User: The target is an L,D-TPase catalytic domain-containing protein from Pseudonocardiaceae, possibly just one domain of it.

Target sequence: MRATVRTFATLLASAALVLLPTTTASASPVLPPAPPAPVPVAPAAPAPVSPTPCAITAKACMDLSSRQAWLTDGAGHITYGPVAARGGKKGAATPVGTFHVLYRDKDHYSREFDAPMPYSVFFYPGDAFHEDNPNVASNGCIHLRAASAEKFYDTLRTGDEVQVVS

Starting minibinder: QRRRDIDPEARDREGAELFANYGDDPALRRLAPRLNGQDDPAARAELRRRLADHDPDSRTGRMARFLLDFVYPN

The two are predicted to dock like this:
């Protein structure tokens, strides 16, 4: 019963404000705008420092000596890691250099070693990042614990740059 | 080519078929490591030459195309 306040207010619209500029300045026409001055060439910016032991362009970085790996955006920003990683044993060393992902195989099985290699990311014929114990040296592959191997697998694609440094 | 760029699982299956168990052309497998670690225009030229000299549907032709398309563009 009874709540009566529905209506206030009507707005009066009317303000024509006419600003009269009273200056008829008879300025001579200015010359056309000068062409833009040549922009001085700035000195080259210093090369950005890589946040990993690898070049900035490496989307995956493996440091064999520190037993660490990273993912980056390929432009100098770490997106994942460092994580524990283990390369090949003496006499079966992981190759050092700049590589590219060849293919991925989620459920790879090594016929040579009669062993599963879950979440394989191949960057060299016969060598991949994959899930295994990162405290155990491989025969050339890069061992990552399960969560890290899955992250590498889910992130890396064919053609992505992989660097391995010693 | 573009279909393989859109379908990463098909690309992975093709890569696995071509390079698992070292494939049928050991020279292409040996050539791939020369391309890794440096930009090597001679190795890319060799891959293009192998495409021109082989049936594109052969394993050798598919390996060379795969490397040029997905691993060593340009």
């Amino acid at each position: 019963m009874r709540a009566t306040v529905r209506t206030f207010a009507t707005l009066l619209a009317s303000a024509a404000l006419v600003l009269l500029p009273t200056t008829t300045a008879s300025a001579s026409p200015v010359l056309p705008p000068a062409p833009p001055a040549p922009v001085p060439v700035a000195p080259a910016a210093p090369a950005p420092v890589s946040p990993t032991p690898c070049a900035i362009t490496a989307k995956a970085c493996m440091d064999l000596s520190s037993r660490q790996a990273w993912l980056t955006d390929g432009a100098g920003h770490i997106t994942y890691g460092p994580v524990a990683a283990r390369g090949g044993k003496k006499g079966a060393a992981t190759p050092v250099g700049t590589f590219h992902v060849l293919y991925r195989d989620k459920d790879h099985y090594s016929r040579e070693f009669d062993a599963p290699m879950p979440y394989s990311v191949f960057f060299y014929p016969g060598d991949a990042f994959h899930e295994d114990n990162p405290n155990v040296a491989s025969n050339g592959c890069i061992h990552l614990r399960a969560a890290s191997a899955e992250k590498f697998y889910d992130t890396l694609r064919t053609g992505d740059e992989v660097q391995v440094v010693s | 080519q573009r279909r393989r760029d859109i379908d990463p699982e098909a690309r992975d299956r093709e890569g696995a078929e071509l390079f698992a168990n070292y494939g049928d052309d050991p020279a292409l497998r040996r050539l791939a490591p020369r391309l890794n670690g440096q930009d090597d225009p001679a190795a890319r030229a060799e891959l293009r030459r192998r495409l021109a000299d082989h049936d594109p549907d052969s394993r050798t032709g598919r390996m060379a195309r795969f490397l040029l398309d997905f691993v060593y563009p340009n």

Expert: All structures and binding outcomes here come from computation, not from experimental measurement.

User: What does mutating binder Asn21 to Asp do?

Expert: This loop residue hydrogen-bonds to and lies against target Arg111. With Asp, predicted binding is stronger, making this the current lead. Asp21 has no lasting target contact, while binder Ala32 now meets target Pro125. The Arg111 contact seems dispensable, but the reason for the gain is unclear.

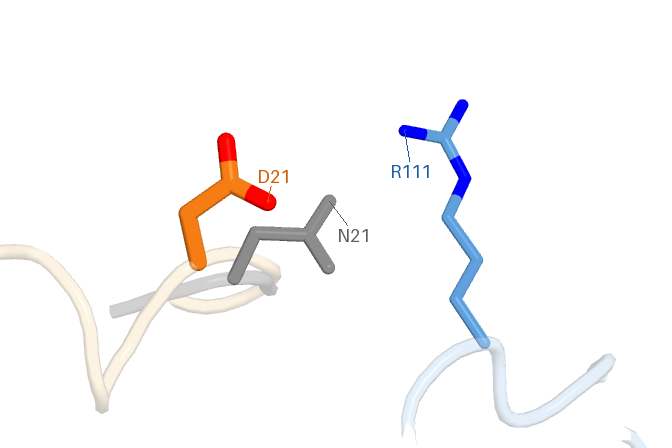
Asn21 to Asp near target Arg111, with the old side chain gray, the new one orange and target residues blue. The close-ups each come from a single predicted structure, whose polar contacts are dashed; the discussion ignores those that don't recur across predictions.

User: And Gly15 to Ala in the current lead?

Expert: Gly15, in helix 1, grazes target Tyr103. The mutation is strongly disfavored by the calculation, which finds no reliable bound arrangement. This pose may leave little room for an added methyl group.

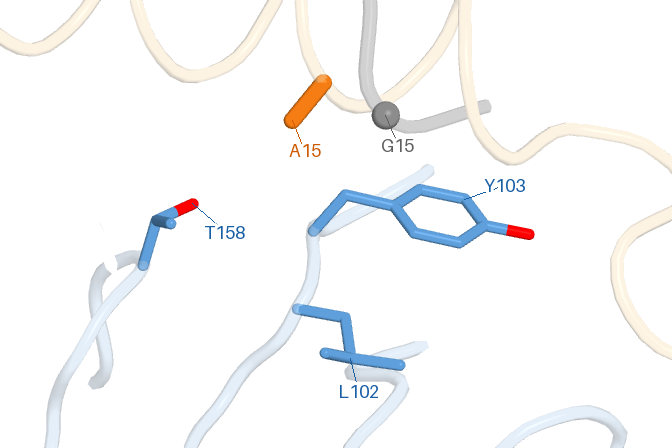
Gly15 to Ala, with target Leu102, Tyr103 and Thr158.

User: How about Asp12 to Ile?

Expert: Asp12, in helix 1, rests against target Arg104, forming a salt bridge and a hydrogen bond to its backbone. Predicted binding is greatly reduced, and the binder cannot be placed with confidence. Isoleucine can make neither polar interaction, which probably removes an anchor.

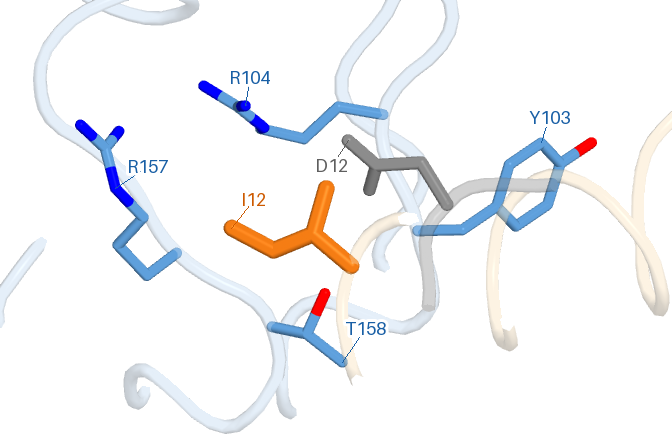
Asp12 to Ile, with target Tyr103, Arg104, Arg157 and Thr158.

User: What about Asp12 to Glu?

Expert: Against the current lead, where Asp12 holds both the side chain and backbone of target Arg104, it comes out behind in the prediction. Glu keeps the salt bridge but trades the backbone bond for hydrogen bonds to target Thr158. Its extra carbon likely puts the charge out of register.

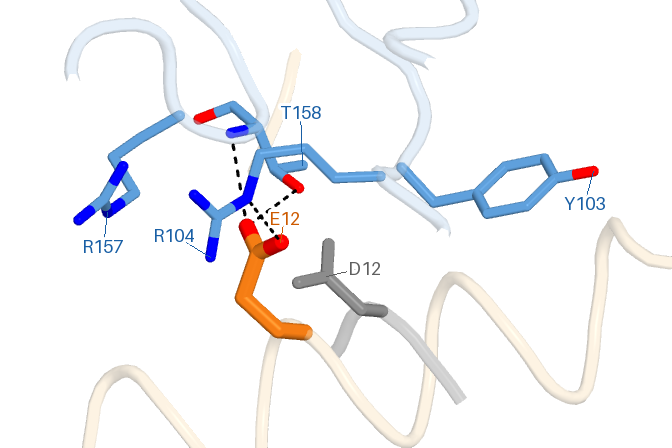
Asp12 to Glu, with target Arg104, Thr158 and their neighbors.

User: What happens with Phe66 to Leu plus Leu67 to Phe?

Expert: In helix 4, Phe66 leans on target Thr158 and Leu67 brushes target Leu102. Predicted binding is much weaker, with no dependable pose. The swap may disturb the helix's packing, though neither mutation can be singled out.

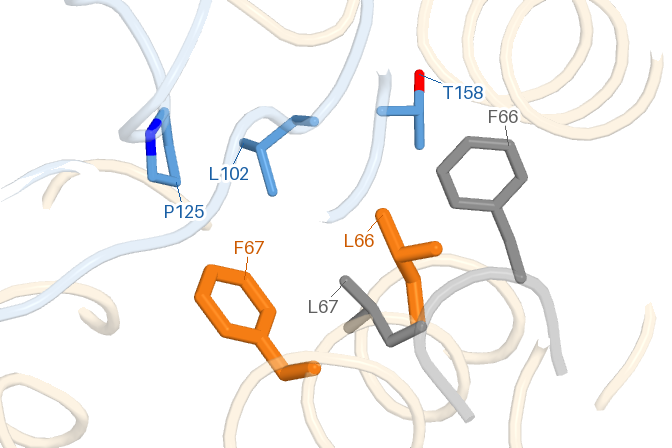
Phe66 to Leu and Leu67 to Phe, with target Leu102, Pro125 and Thr158.

User: And Pro8 to Tyr with Ala16 to Leu?

Expert: Both are in helix 1, where Pro8 skims target Arg157 and Ala16 sits against target Tyr103. Predicted binding is essentially unchanged, and the pair is not kept. Tyr8 lies on target Arg157, and Leu16 reaches target Asp105 as well as Tyr103. Binder Arg3 gains a salt bridge to target Asp160 but nears the like charge of target Lys59, so gains and costs may cancel.

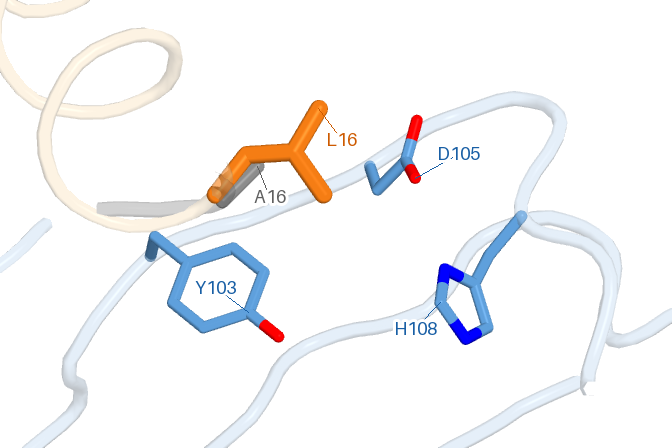
Ala16 to Leu, with target Tyr103, Asp105 and His108.

User: What does Ala32 to Leu do?

Expert: Ala32, in helix 2, touches target Pro125 and hydrogen-bonds through its backbone to target Tyr124. Leu is favored by the calculation and joins the current lead. It packs against both residues, and the binder shifts, bringing its Phe19 onto target Leu102 and its Asn36 onto target Thr98. A larger side chain probably covers this largely nonpolar patch better.

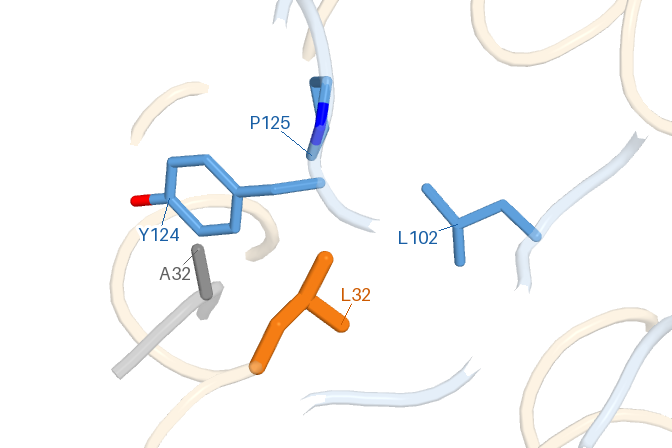
Ala32 to Leu, with the earlier binder overlaid on the new pose, beside target Leu102, Tyr124 and Pro125.

User: How does Leu67 to Tyr fare?

Expert: Leu67 makes only glancing contact with target Leu102. With Tyr, predicted binding is weaker. The ring does settle against that leucine, but the contacts just gained by binder Phe19 and Asn36 disappear. An aromatic may be too bulky here, which would also fit the earlier pair containing Phe67.

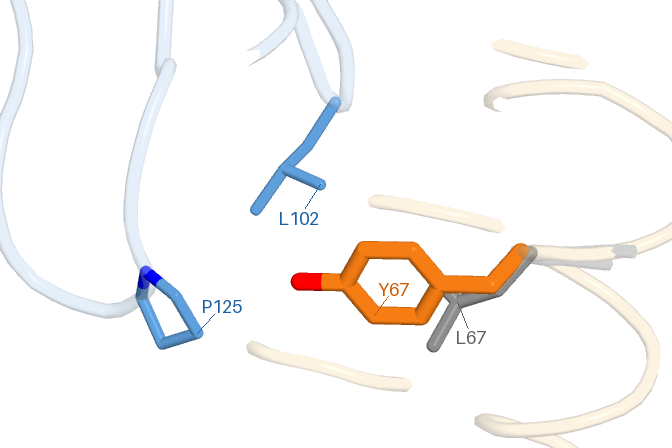
Leu67 to Tyr, with target Leu102 and Pro125.

User: What about Asp12 to Glu with Leu32 in place?

Expert: Asp12 still has its salt bridge and backbone hydrogen bond to target Arg104. This time the mutation comes out far behind in the prediction. Glu keeps the salt bridge, touches target Arg157 and bonds to target Thr158, while the binder moves and its Phe19 backbone bonds to target Tyr103. The bond to the target's Arg104 backbone is again lost, suggesting that length matters as well as charge.

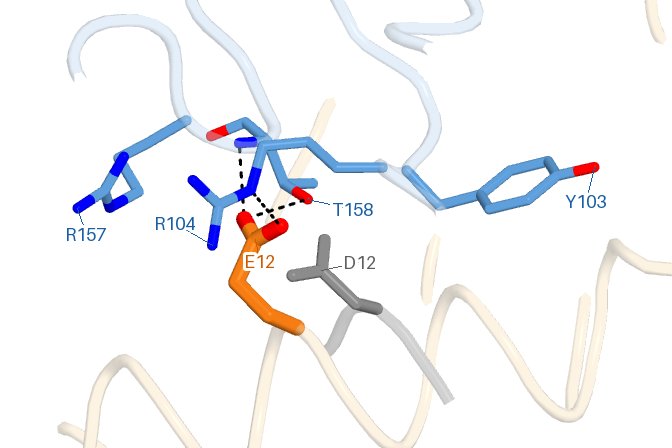
Asp12 to Glu, with target Tyr103, Arg104, Arg157 and Thr158.

User: And Val71 to His?

Expert: Val71, in helix 4, nestles against target His100 and Leu102. Predicted binding is sharply reduced, and no trustworthy pose emerges. A larger, polar ring probably fits poorly where the compact valine sits.

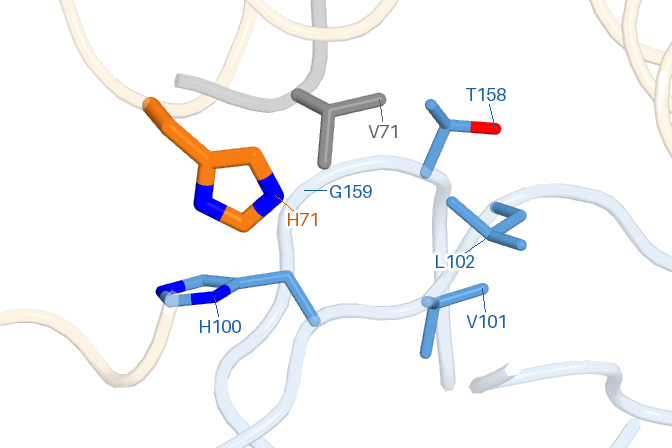
Val71 to His, laid onto the earlier design's pose, near target His100, Val101 and Leu102.

User: What if Val71 goes to Tyr?

Expert: Compared with valine against target His100 and Leu102, Tyr is disfavored by the calculation. It keeps only His100, and the binder shifts. Binder Arg11 and Asp12 pick up target Thr158, binder Asn36 trades packing on target Thr98 for a backbone hydrogen bond, and binder Tyr72 leaves target His100. Both rings tried here seem too large.

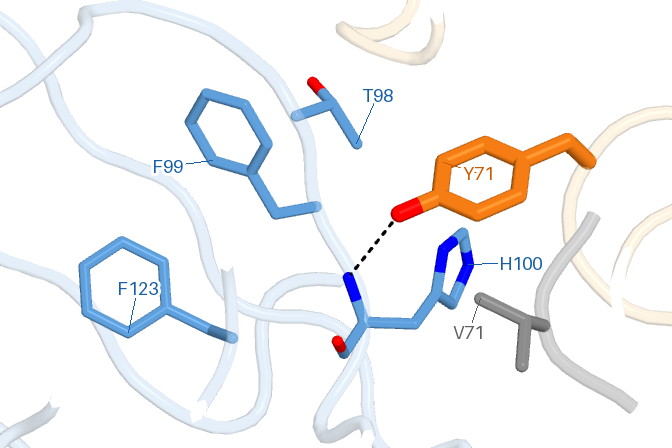
Val71 to Tyr, with the earlier binder overlaid on the new pose, near target Thr98, Phe99, His100 and Phe123.

User: What does Pro33 to Asp do?

Expert: Pro33, in helix 2, rests on target Tyr124. Predicted binding is much stronger, and this becomes the current lead. Asp33 keeps that contact and adds a hydrogen bond to the tyrosine, which proline cannot offer and which likely explains much of the gain. As the pose adjusts, binder Leu28 reaches target Pro125, while binder Leu32 leaves target Tyr124 and binder Val71 leaves target His100.

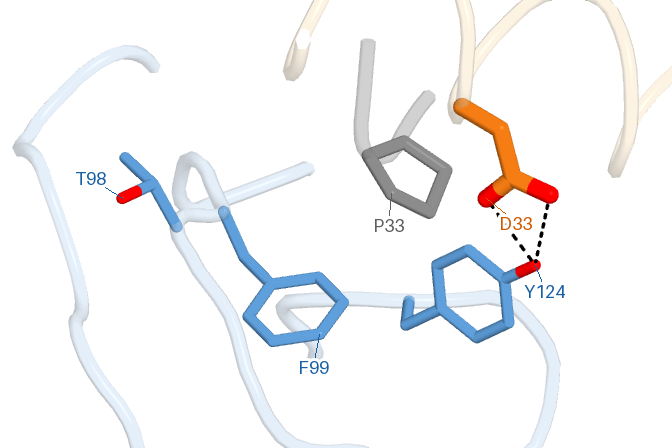
Pro33 to Asp, with target Thr98, Phe99 and Tyr124.

User: How does Gly15 to Ala behave in this design?

Expert: Gly15 again just grazes target Tyr103. Predicted binding is about the same, so glycine stays. Ala15 now fits against that tyrosine, and the binder shifts, its Phe66 gaining target Leu102 and its Pro8 losing target Arg157. Given round 2, room for the methyl group seems to depend on the surrounding design.

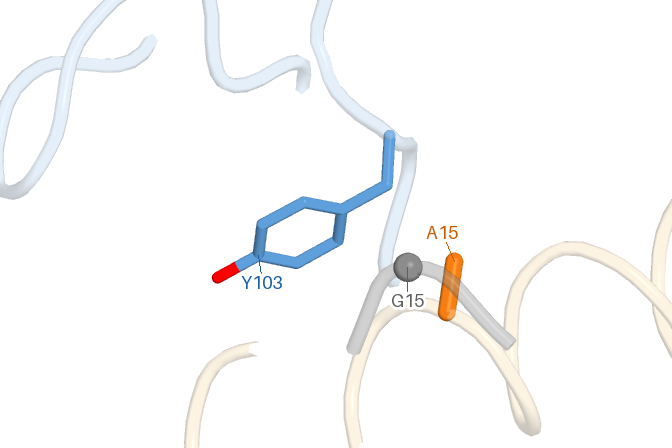
Gly15 to Ala, beside target Tyr103.

User: And Phe19 to Tyr?

Expert: Phe19, in helix 1, lies across target Leu102 and Tyr103. The variant comes out behind in the prediction. Tyr19 retains only Tyr103, and the pose moves, parting binder Pro8 from target Arg157. The added hydroxyl may be unwelcome beside the nonpolar leucine.

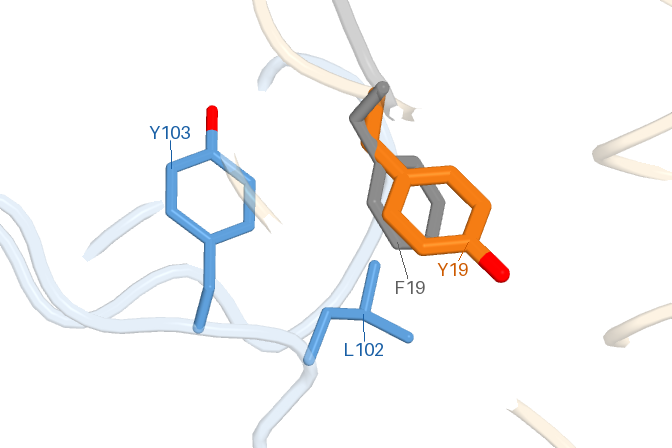
Phe19 to Tyr, with target Leu102 and Tyr103.

User: What about Phe70 to Tyr?

Expert: Phe70, in helix 4, has only faint contact with target Thr158 and Gly159. Predicted binding is practically unchanged, and the current lead stands. Tyr70 touches them just as lightly, so its hydroxyl probably has little to gain or disturb.

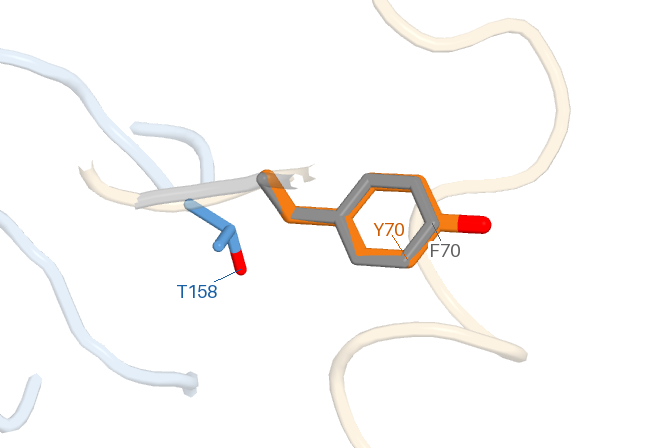
Phe70 to Tyr, with the earlier binder overlaid on the new pose, near target Thr158.

User: What happens with Arg4 to Asn and Tyr72 to Leu together?

Expert: Both are loop residues, with Arg4 brushing target Asp160 and Tyr72 lying against target His100. Predicted binding is reduced. Asn4 meets target Thr158 and bonds to its backbone, but Leu72 scarcely reaches target His100. In the shifted pose, binder Tyr22 and Pro73 gain target Pro125 and His100 respectively, while binder Leu28 and Arg29 lose target Pro125 and Tyr124. Loosening helix 2 may be the cost, though either mutation could be responsible.

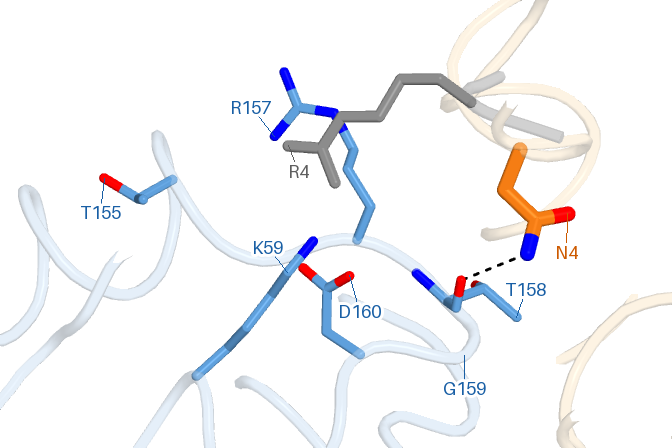
Arg4 to Asn, with target Lys59, Arg157, Thr158 and Asp160.

User: And Leu32 to His with Asp40 to Gly?

Expert: Leu32 now touches target Pro125, while Asp40, in helix 3, has no persistent target contact. Predicted binding is improved, and both mutations enter the current lead. His32 spans target Leu102, Tyr124 and Pro125, and Gly40 stays clear of the target. Binder Arg29 gains a salt bridge to target Asp127, and binder Phe19 leaves target Tyr103. The ring's broader coverage is a plausible reason, but Gly40 could contribute indirectly.

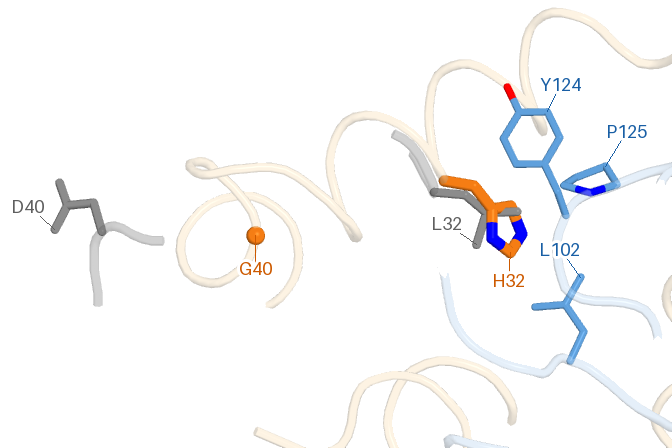
Leu32 to His and Asp40 to Gly, with target Leu102, Tyr124 and Pro125.

User: Which design is best overall?

Expert: The design from round 17, carrying Asn21 to Asp, Ala32 to His, Pro33 to Asp and Asp40 to Gly. Its predicted binding is far stronger than the starting design's, and its interface is modelled with confidence.

Final sequence: QRRRDIDPEARDREGAELFADYGDDPALRRLHDRLNGQDGPAARAELRRRLADHDPDSRTGRMARFLLDFVYPN

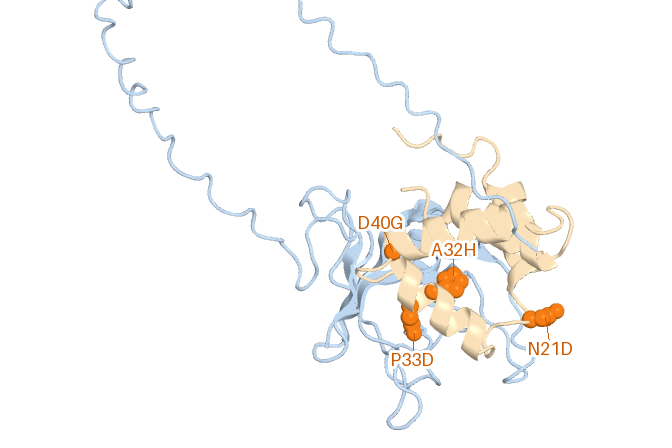
The final complex, with the target pale blue, the binder pale orange and side chains that differ from the start as orange spheres.

User: What does this target want from a binder?

Expert: The predictions favor a short acidic side chain at binder position 12, engaging both the charge and backbone of target Arg104. They also favor covering target Tyr124 and Pro125 with helix 2: Asp33 for a hydrogen bond, a side chain larger than alanine at 32, and Leu28 and Arg29 alongside, the arginine pairing with target Asp127.

Around these, binder Asn36 hydrogen-bonds to target His100, Tyr72 lies against it, and a compact Val71 meets target Leu102. Binder Ala16 rests on target Tyr103, and binder Arg11 and Phe66 on target Thr158, though none of these three is varied alone.

The calculations disfavor Ile or Glu at binder position 12, Tyr at 19 or 67, and His or Tyr at 71. Glycine is the safer choice at 15, while 70 accepts Phe or Tyr. New contacts alone do not ensure stronger predicted binding, especially when they displace existing ones.